Mutating a minibinder against a Thiocapsa helix-turn-helix domain protein

The target was a helix-turn-helix domain protein from Thiocapsa, possibly a single domain of it.

Target sequence: MNRELSRSEQIGQRLTSTRIRNGWSIEELALHTNGTISKSRISNFEAGLRRPDIEIAEILATTFGDVSAAWLLKLEKSPDSSAQRPKDEPTKIAGQGSVRGFL

Starting minibinder sequence: MSEEERELAENALDDIMDDLGDMLDIVAKAPPSLARRLLRPVIIIFRNRVRAFARKYPSYREEAFRKANIAIERFIAENQ

Modelled complex:
């Protein structure tokens, strides 16, 4: 049996990793959601005991600001899923010559 | 076990765990004396659901009981 991680546990690990990257405790993340998601619920999501539904994932993604709800739910491989191609990739973007993104 | 059967089992267990979480959330919102009286019926209901799941997916039996027990234990610890 492969006990490494179930899908629900993998979702939880993405949540944990993102929270830790933001420098937040579970309690601080709950506070950043304005209490919409209790620390108890976040703990259970991170442990893989519950899955966040789409509404919860959207709240979390908005709170983090740098990941999508789809990525948190393991529906995408890339955490920044809005199809934004990095302009910093030097050789593969030769066809796109200018950076006008601040508008 | 095929990948398809594994996915069915994992989804079924996730559904049980989500339902358990939803029920425990309801109990947590009840007045404390009522909440303490509701917990045993919740445990009995979900023990039976986990048993039925384990009959259908025997290789998941230990995981299912472990996850359900941990969720209940955490609920008790957080609401005392």
């Amino acid at each position: 049996m492969n006990r490494e991680l179930s899908r629900s546990e993998q979702i939880g690990q993405r949540l944990t990793s993102t929270r830790i990257r933001n420098g937040w405790s579970i309690e601080e993340l709950a506070l950043h959601t304005n209490g919409t998601i209790s620390k108890s619920r976040i703990s259970n999501f991170e442990a893989g005991l519950r899955r966040p539904d789409i509404e919860i994932a959207e709240i979390l993604a908005t709170t983090f600001g740098d990941v999508s709800a789809a990525w948190l739910l393991k529906l995408e491989k890339s955490p920044d899923s809005s199809a934004q191609r990095p302009k910093d990739e030097p050789t593969k973007i030769a066809g796109q010559g200018s950076v006008r993104g601040f508008l | 076990m095929s990948e398809e059967e594994r996915e069915l089992a994992e989804n079924a267990l996730d559904d049980i765990m989500d339902d358990l979480g939803d029920m425990l959330d309801i109990v947590a919102k009840a007045p404390p004396s009522l909440a303490r009286r509701l917990l045993r019926p919740v445990i009995i209901i979900f023990r039976n659901r986990v048993r039925a799941f384990a009959r259908k997916y025997p290789s998941y039996r230990e995981e299912a009981f472990r996850k359900a027990n941990i969720a209940i234990e955490r609920f008790i610890a957080e609401n005392q």

All structures and changes in binding described here were computed, and none was measured.

The first mutant was Glu10Asn + Ala12Glu + Gly21Trp, all in the binder's first helix. Glu10 had grazed the target's Arg7, Ala12 had no lasting contact, and the Gly21 backbone had hydrogen-bonded to the target's Arg50. The combination was predicted to strengthen binding and became the parent sequence. Trp21 lay against the target's Asn44 and Arg50 and hydrogen-bonded to its Leu49 backbone. Asn10 reached the target's Arg3 and Ser6, the binder's Asp14 gained hydrogen bonds to Ser6 and the Ser8 backbone, and Glu12 made no lasting contact. A large ring replacing glycine plausibly filled empty space, but no mutation can be credited alone.

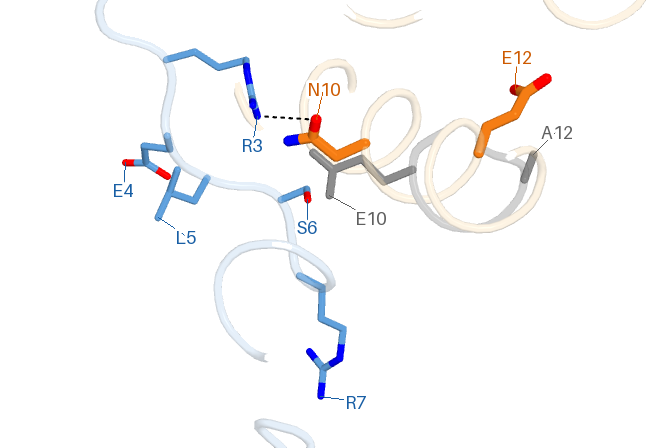
Glu10Asn and Ala12Glu near target residues Arg3 to Arg7, with old side chains gray, new ones orange and target residues blue. Throughout, dashed lines are the polar contacts of just the one model drawn; the text goes by what most predictions agree on, which may be fewer bonds.

Asp14Pro replaced a first-helix aspartate that hydrogen-bonded to the target's Ser6 and Ser8 and rested against Arg51. It was predicted to weaken binding severely, and the complex could not be modelled reliably. Proline cannot make those side-chain hydrogen bonds and tends to bend a helix, so either effect could be responsible.

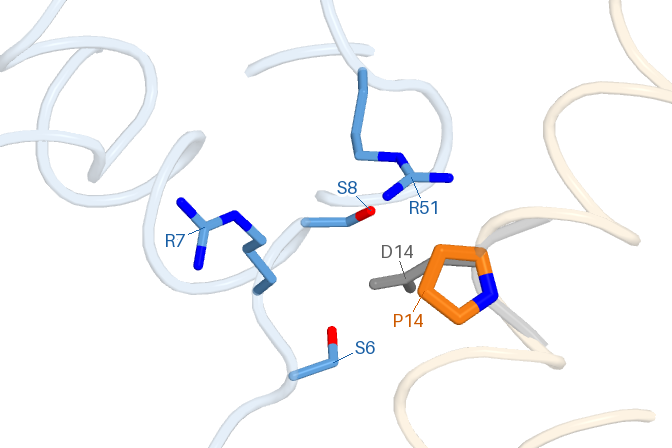
Asp14Pro overlaid on the parent pose, with the target's Ser6, Arg7, Ser8 and Arg51.

One helical turn along, Asp18Tyr changed a residue that held the target's Arg51 through a salt bridge and a hydrogen bond to its backbone. Predicted binding was much weaker, with no trustworthy arrangement of the two proteins. A bulky, neutral tyrosine probably could not replace a compact acid that engaged both parts of the arginine.

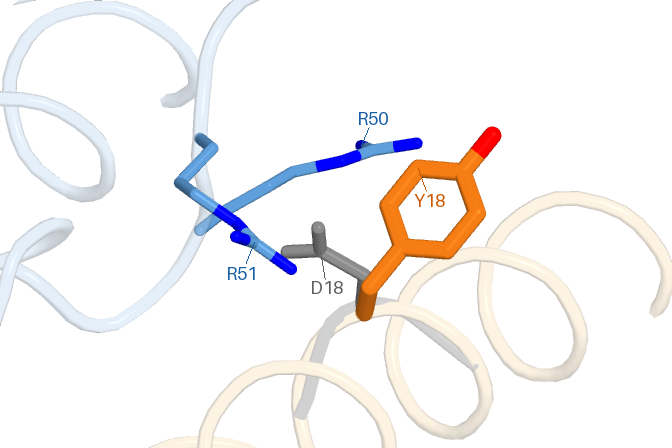
Asp18Tyr overlaid on the parent pose, with the target's Arg50 and Arg51.

Asp14Glu lengthened the binder side chain that bonded to the target's Ser6 and Ser8 while keeping its charge. This was predicted to weaken binding greatly, and the binder's placement became uncertain. Charge alone was evidently insufficient, which suggested that the reach of the side chain mattered.

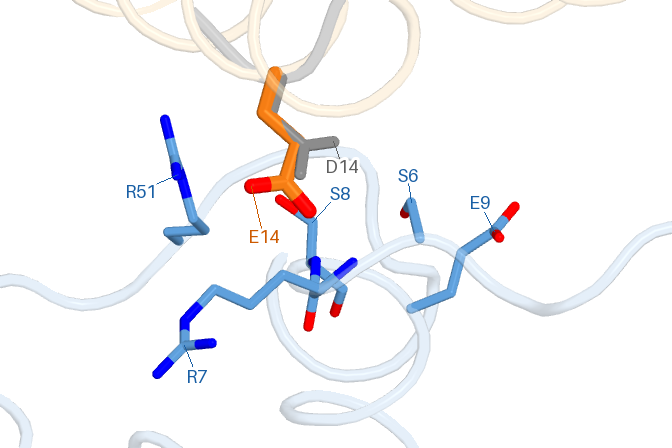
Asp14Glu overlaid on the parent pose, with the target's Ser6 to Glu9 and Arg51.

Glu63His + Glu78Asp altered the third helix. Glu63 had formed a salt bridge with the target's Arg3 but sat near the like charge of its Glu9, while Glu78 had hydrogen-bonded to its Ser40. The pair was predicted to strengthen binding and was carried forward. His63 lay against Arg3 and hydrogen-bonded to it, Asp78 kept the bond to Ser40, and the binder's Lys67 gained one to the target's Gly48 backbone. Relief of the repulsion from Glu9 may have helped, although neither mutation was tested alone.

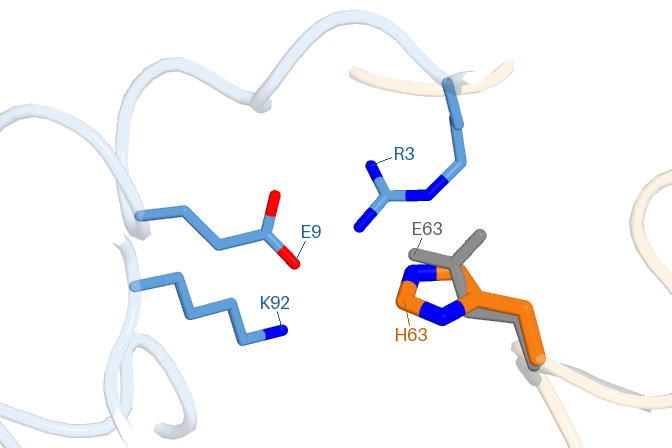
Glu63His with the target's Arg3, Glu9 and Lys92, the old binder overlaid on the new pose.

Next came Asp25Ser + Arg66Ile + Ile72Phe. Asp25, in the first helix, had a salt bridge to the target's Arg50, whereas the two third-helix residues had no persistent partner. Binding was predicted to weaken sharply, and no dependable complex emerged. Losing the salt bridge is one candidate cause, but the other mutations could have disturbed the binder's own fold.

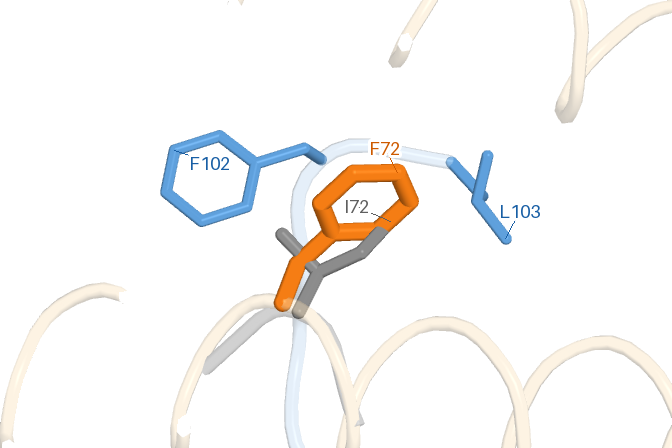
Ile72Phe overlaid on the parent pose, with the target's Phe102 and Leu103.

Met17Trp + Phe46Ile + Arg74Gln changed a residue in each binder helix. Met17 and Arg74 had both leaned on the target's Leu49, Arg74 had also hydrogen-bonded to Ser43 and Asn44, and Phe46 had no regular contact. The mutant was predicted to weaken binding. The binder adopted a different pose, in which Trp17 and Gln74 had no stable partners and Ile46 only brushed the target's Leu103. Changing two neighbors of Leu49 together probably undermined the original fit.

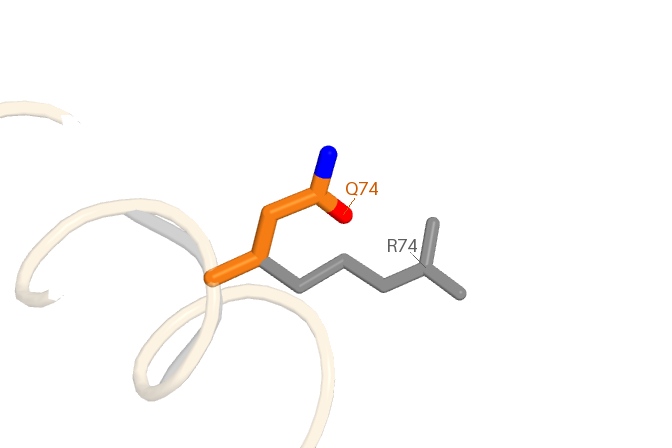
Arg74Gln, with the old binder overlaid on the new pose and no target residue close enough to draw.

In Ile43Leu + Tyr60Arg, the binder's second-helix Ile43 had made no lasting contact, and its third-helix Tyr60 had rested against the target's Arg3. The prediction was for much weaker binding, without a credible pose. An arginine at position 60 might repel Arg3, though a change in the binder's internal packing from Leu43 could not be excluded.

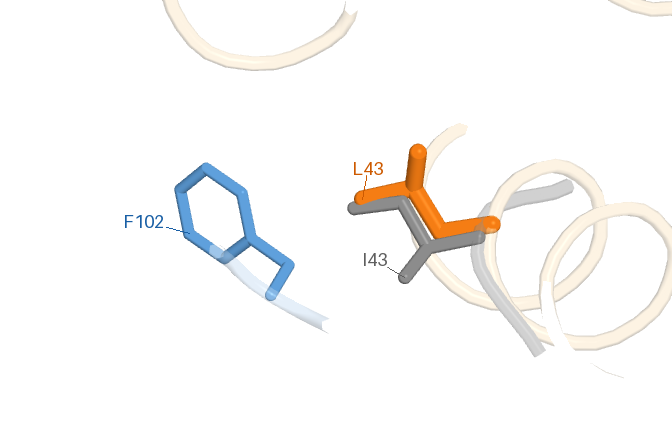
Ile43Leu overlaid on the parent pose, with the target's Phe102.

Ala52Arg put a long, charged side chain at a second-helix position that had no consistent contact with the target. It was predicted to strengthen binding, and this mutant became the parent sequence. Arg52 itself found no steady partner. Elsewhere, the binder's Ile70 settled against the target's Leu49, and Asp78 lost its hydrogen bond to Ser40. The effect may have been indirect, and the contacts did not clearly explain it.

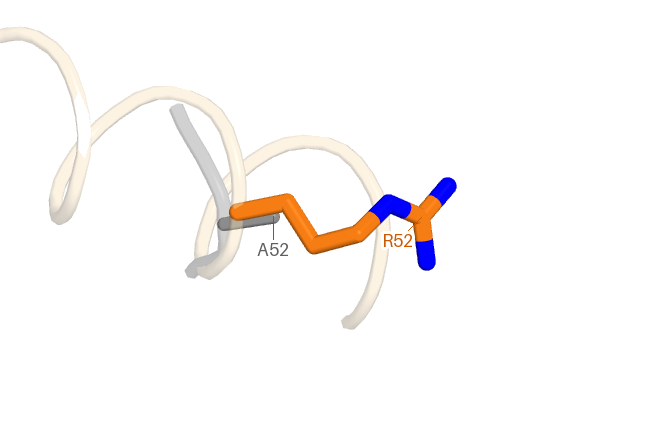
Ala52Arg, with no target residue close enough to draw.

Asn11Glu + Asp22Trp changed two first-helix residues, of which only Asp22 had a regular partner, a salt bridge to the target's Arg50. Together they were predicted to weaken binding markedly. The pose changed, with Trp22 lying against the target's Ile11, Arg51 and Leu73 and Glu11 of the binder left unengaged. The large ring may have been a poor fit beside Arg50, and new contacts in another pose evidently did not compensate.

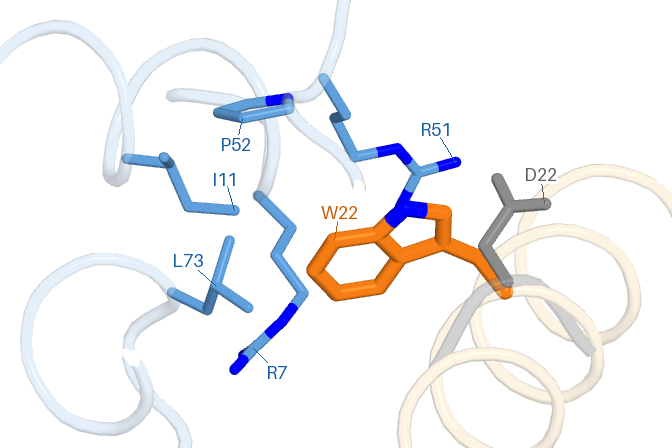
Asp22Trp with the target's Arg7, Ile11, Arg51, Pro52 and Leu73, the old binder overlaid on the new pose.

Ile45Leu exchanged similar hydrophobic side chains at a second-helix position with no sustained target contact. Predicted binding was essentially unchanged, and the parent sequence was retained. Leu45 also stayed out of the interface, which probably explains the tolerance.

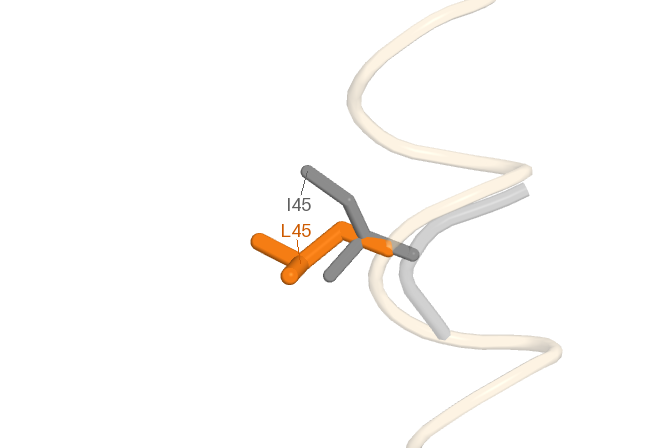
Ile45Leu, with no target residue close enough to draw.

Asp14Glu was then tried in the current parent sequence, where Asp14 hydrogen-bonded to the target's Ser6 and Ser8 and to the backbone of Arg7 and Ser8. Again it was predicted to weaken binding greatly. This time Glu14 kept those bonds and added a salt bridge to Arg51, and the binder's Trp21 met Leu49. However, the binder's Met17 lost touch with Leu49, and Asp18 lost its close fit against Arg51 and its bond to that backbone. The longer side chain seemed to gain contacts at its neighbors' expense.

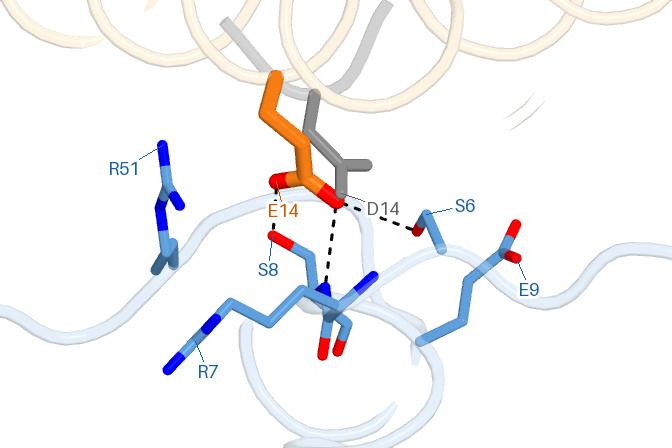
Asp14Glu with the target's Ser6 to Glu9 and Arg51.

Asp15Glu + Asp19Ala + Pro31Gly followed. Asp15, in the first helix, had formed a salt bridge with the target's Arg51, while nearby Asp19 and the loop residue Pro31 had no lasting contacts. The set was predicted to leave binding about the same and was not kept. Glu15 preserved the salt bridge, and the other two stayed unengaged. Position 15 appeared less sensitive to length than position 14.

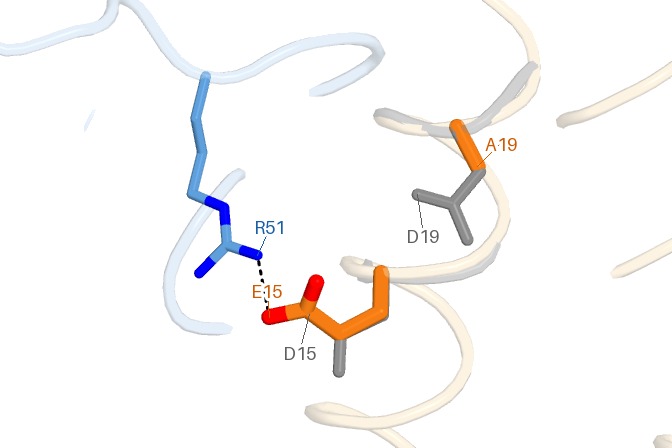
Asp15Glu and Asp19Ala with the target's Arg51.

Arg6Leu + Met17Ser + Lys67Leu affected the first and third helices. Arg6 had only skimmed the target's Glu4, and Met17 had touched its Leu49. Lys67 had also touched Leu49, while forming a salt bridge with Glu9 and a hydrogen bond to the Gly48 backbone. A large loss of binding was predicted. In a changed pose, Ser17 hydrogen-bonded to the target's Ser40 and Asn44, Leu67 met Asn44 and Leu49, and Leu6 had no partner. Leucine cannot replace lysine's polar contacts and serine offers little hydrophobic surface, so both may have contributed.

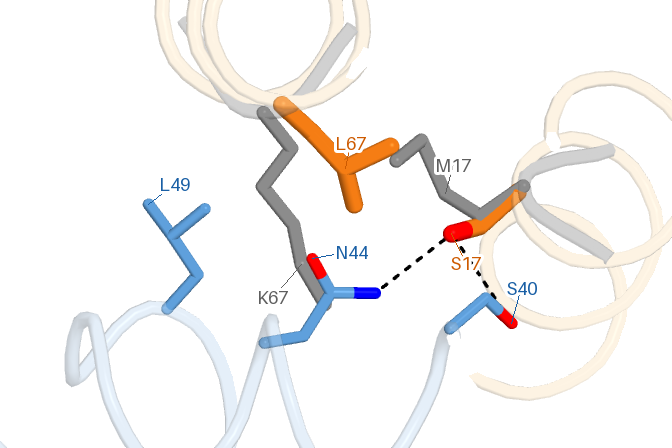
Lys67Leu and Met17Ser with the target's Ser40, Asn44 and Leu49, the old binder overlaid on the new pose.

His63Arg replaced a third-helix histidine that by now only grazed the target's Glu9. It was predicted to weaken binding drastically, leaving the pose unresolved. Although arginine could in principle pair with Glu9, the target's Arg3 was also nearby. A position between opposite charges may suit a mostly neutral histidine better than either glutamate or arginine.

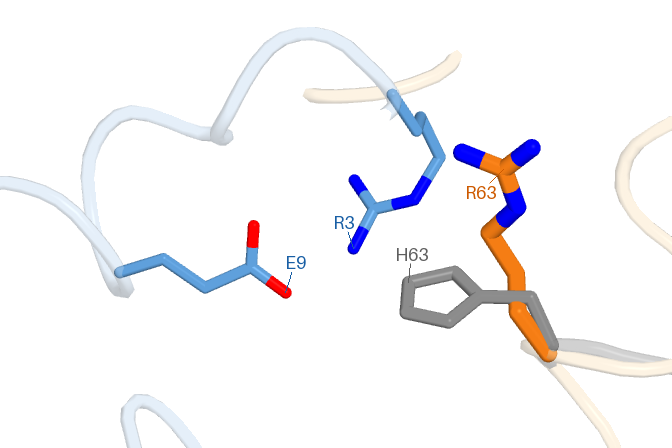
His63Arg overlaid on the parent pose, with the target's Arg3 and Glu9.

Met17Tyr changed only the first-helix methionine that lay against the target's Leu49. Predicted binding fell steeply, and no reliable pose was found. Taken with the mutants containing Trp17 and Ser17, this suggested that the site suits a flexible hydrophobic chain of moderate size, although only tyrosine was tested alone.

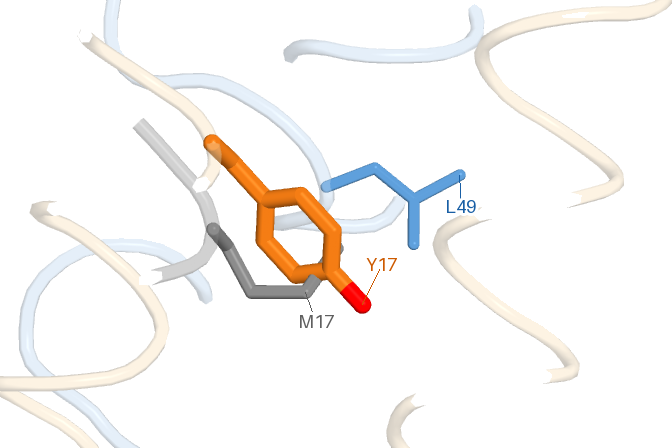
Met17Tyr with the target's Leu49.

Asp22Asn removed the charge from a first-helix residue that formed a salt bridge with the target's Arg50. It was predicted to make little difference to binding and was not adopted. Asn22 hydrogen-bonded to Arg50 instead. A small polar group seemed sufficient here, perhaps because the binder's Asp25 still offered Arg50 a negative charge.

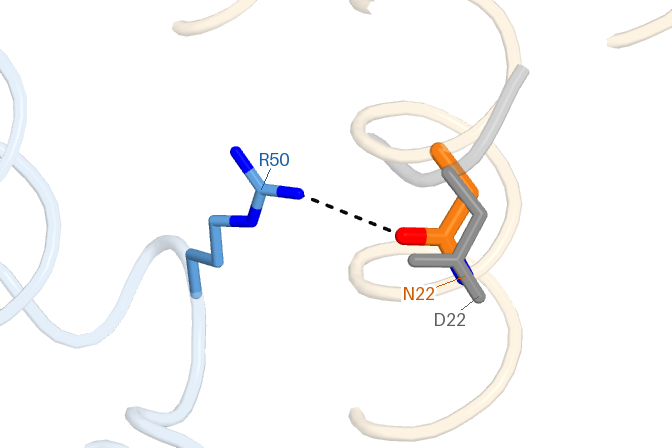
Asp22Asn with the target's Arg50.

Leu8Arg + Asp15Glu + Ile45Leu involved the binder's Asp15, paired with the target's Arg51, and two residues without regular target contacts. Predicted binding stayed roughly level, so the parent sequence stood. Glu15 again kept the salt bridge, while Arg8 and Leu45 remained unengaged, consistent with a largely undisturbed interface.

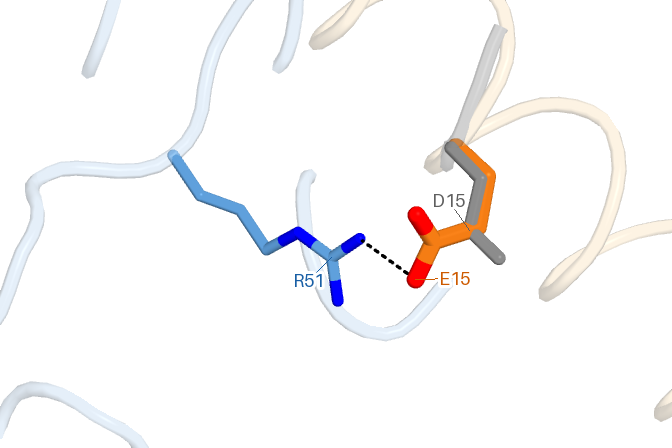
Asp15Glu with the target's Arg51.

The best design overall carried Glu10Asn + Ala12Glu + Gly21Trp + Ala52Arg + Glu63His + Glu78Asp. It was predicted to bind far more strongly than the starting sequence, through a confidently modelled interface.

Final sequence: MSEEERELANNELDDIMDDLWDMLDIVAKAPPSLARRLLRPVIIIFRNRVRRFARKYPSYREHAFRKANIAIERFIADNQ

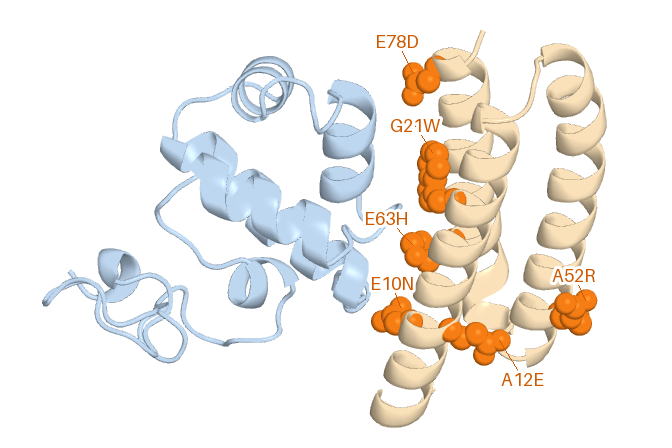
The whole final complex, with the target pale blue, the binder pale orange and side chains that differ from the start as orange spheres.

The predictions favored a binder whose first helix presents acids to the target's Ser6 to Ser8 segment and to Arg50 and Arg51. Aspartate was preferred at positions 14 and 18, either acid served at 15, and aspartate or asparagine served at 22. Asp25 also paired with Arg50, although it was never changed alone. Around the target's Leu49, the favored arrangement combined Met17, Trp21 and Ile70 with Lys67 and Arg74, whose long chains touched the leucine while their charged ends reached Glu9 and Gly48, and Ser43 and Asn44, respectively.

The predictions disfavored proline or glutamate at binder position 14, tyrosine at 17 or 18, and arginine at 63. With less certainty, since these came in combinations, they also argued against tryptophan at 22 and against giving up Lys67 or Arg74.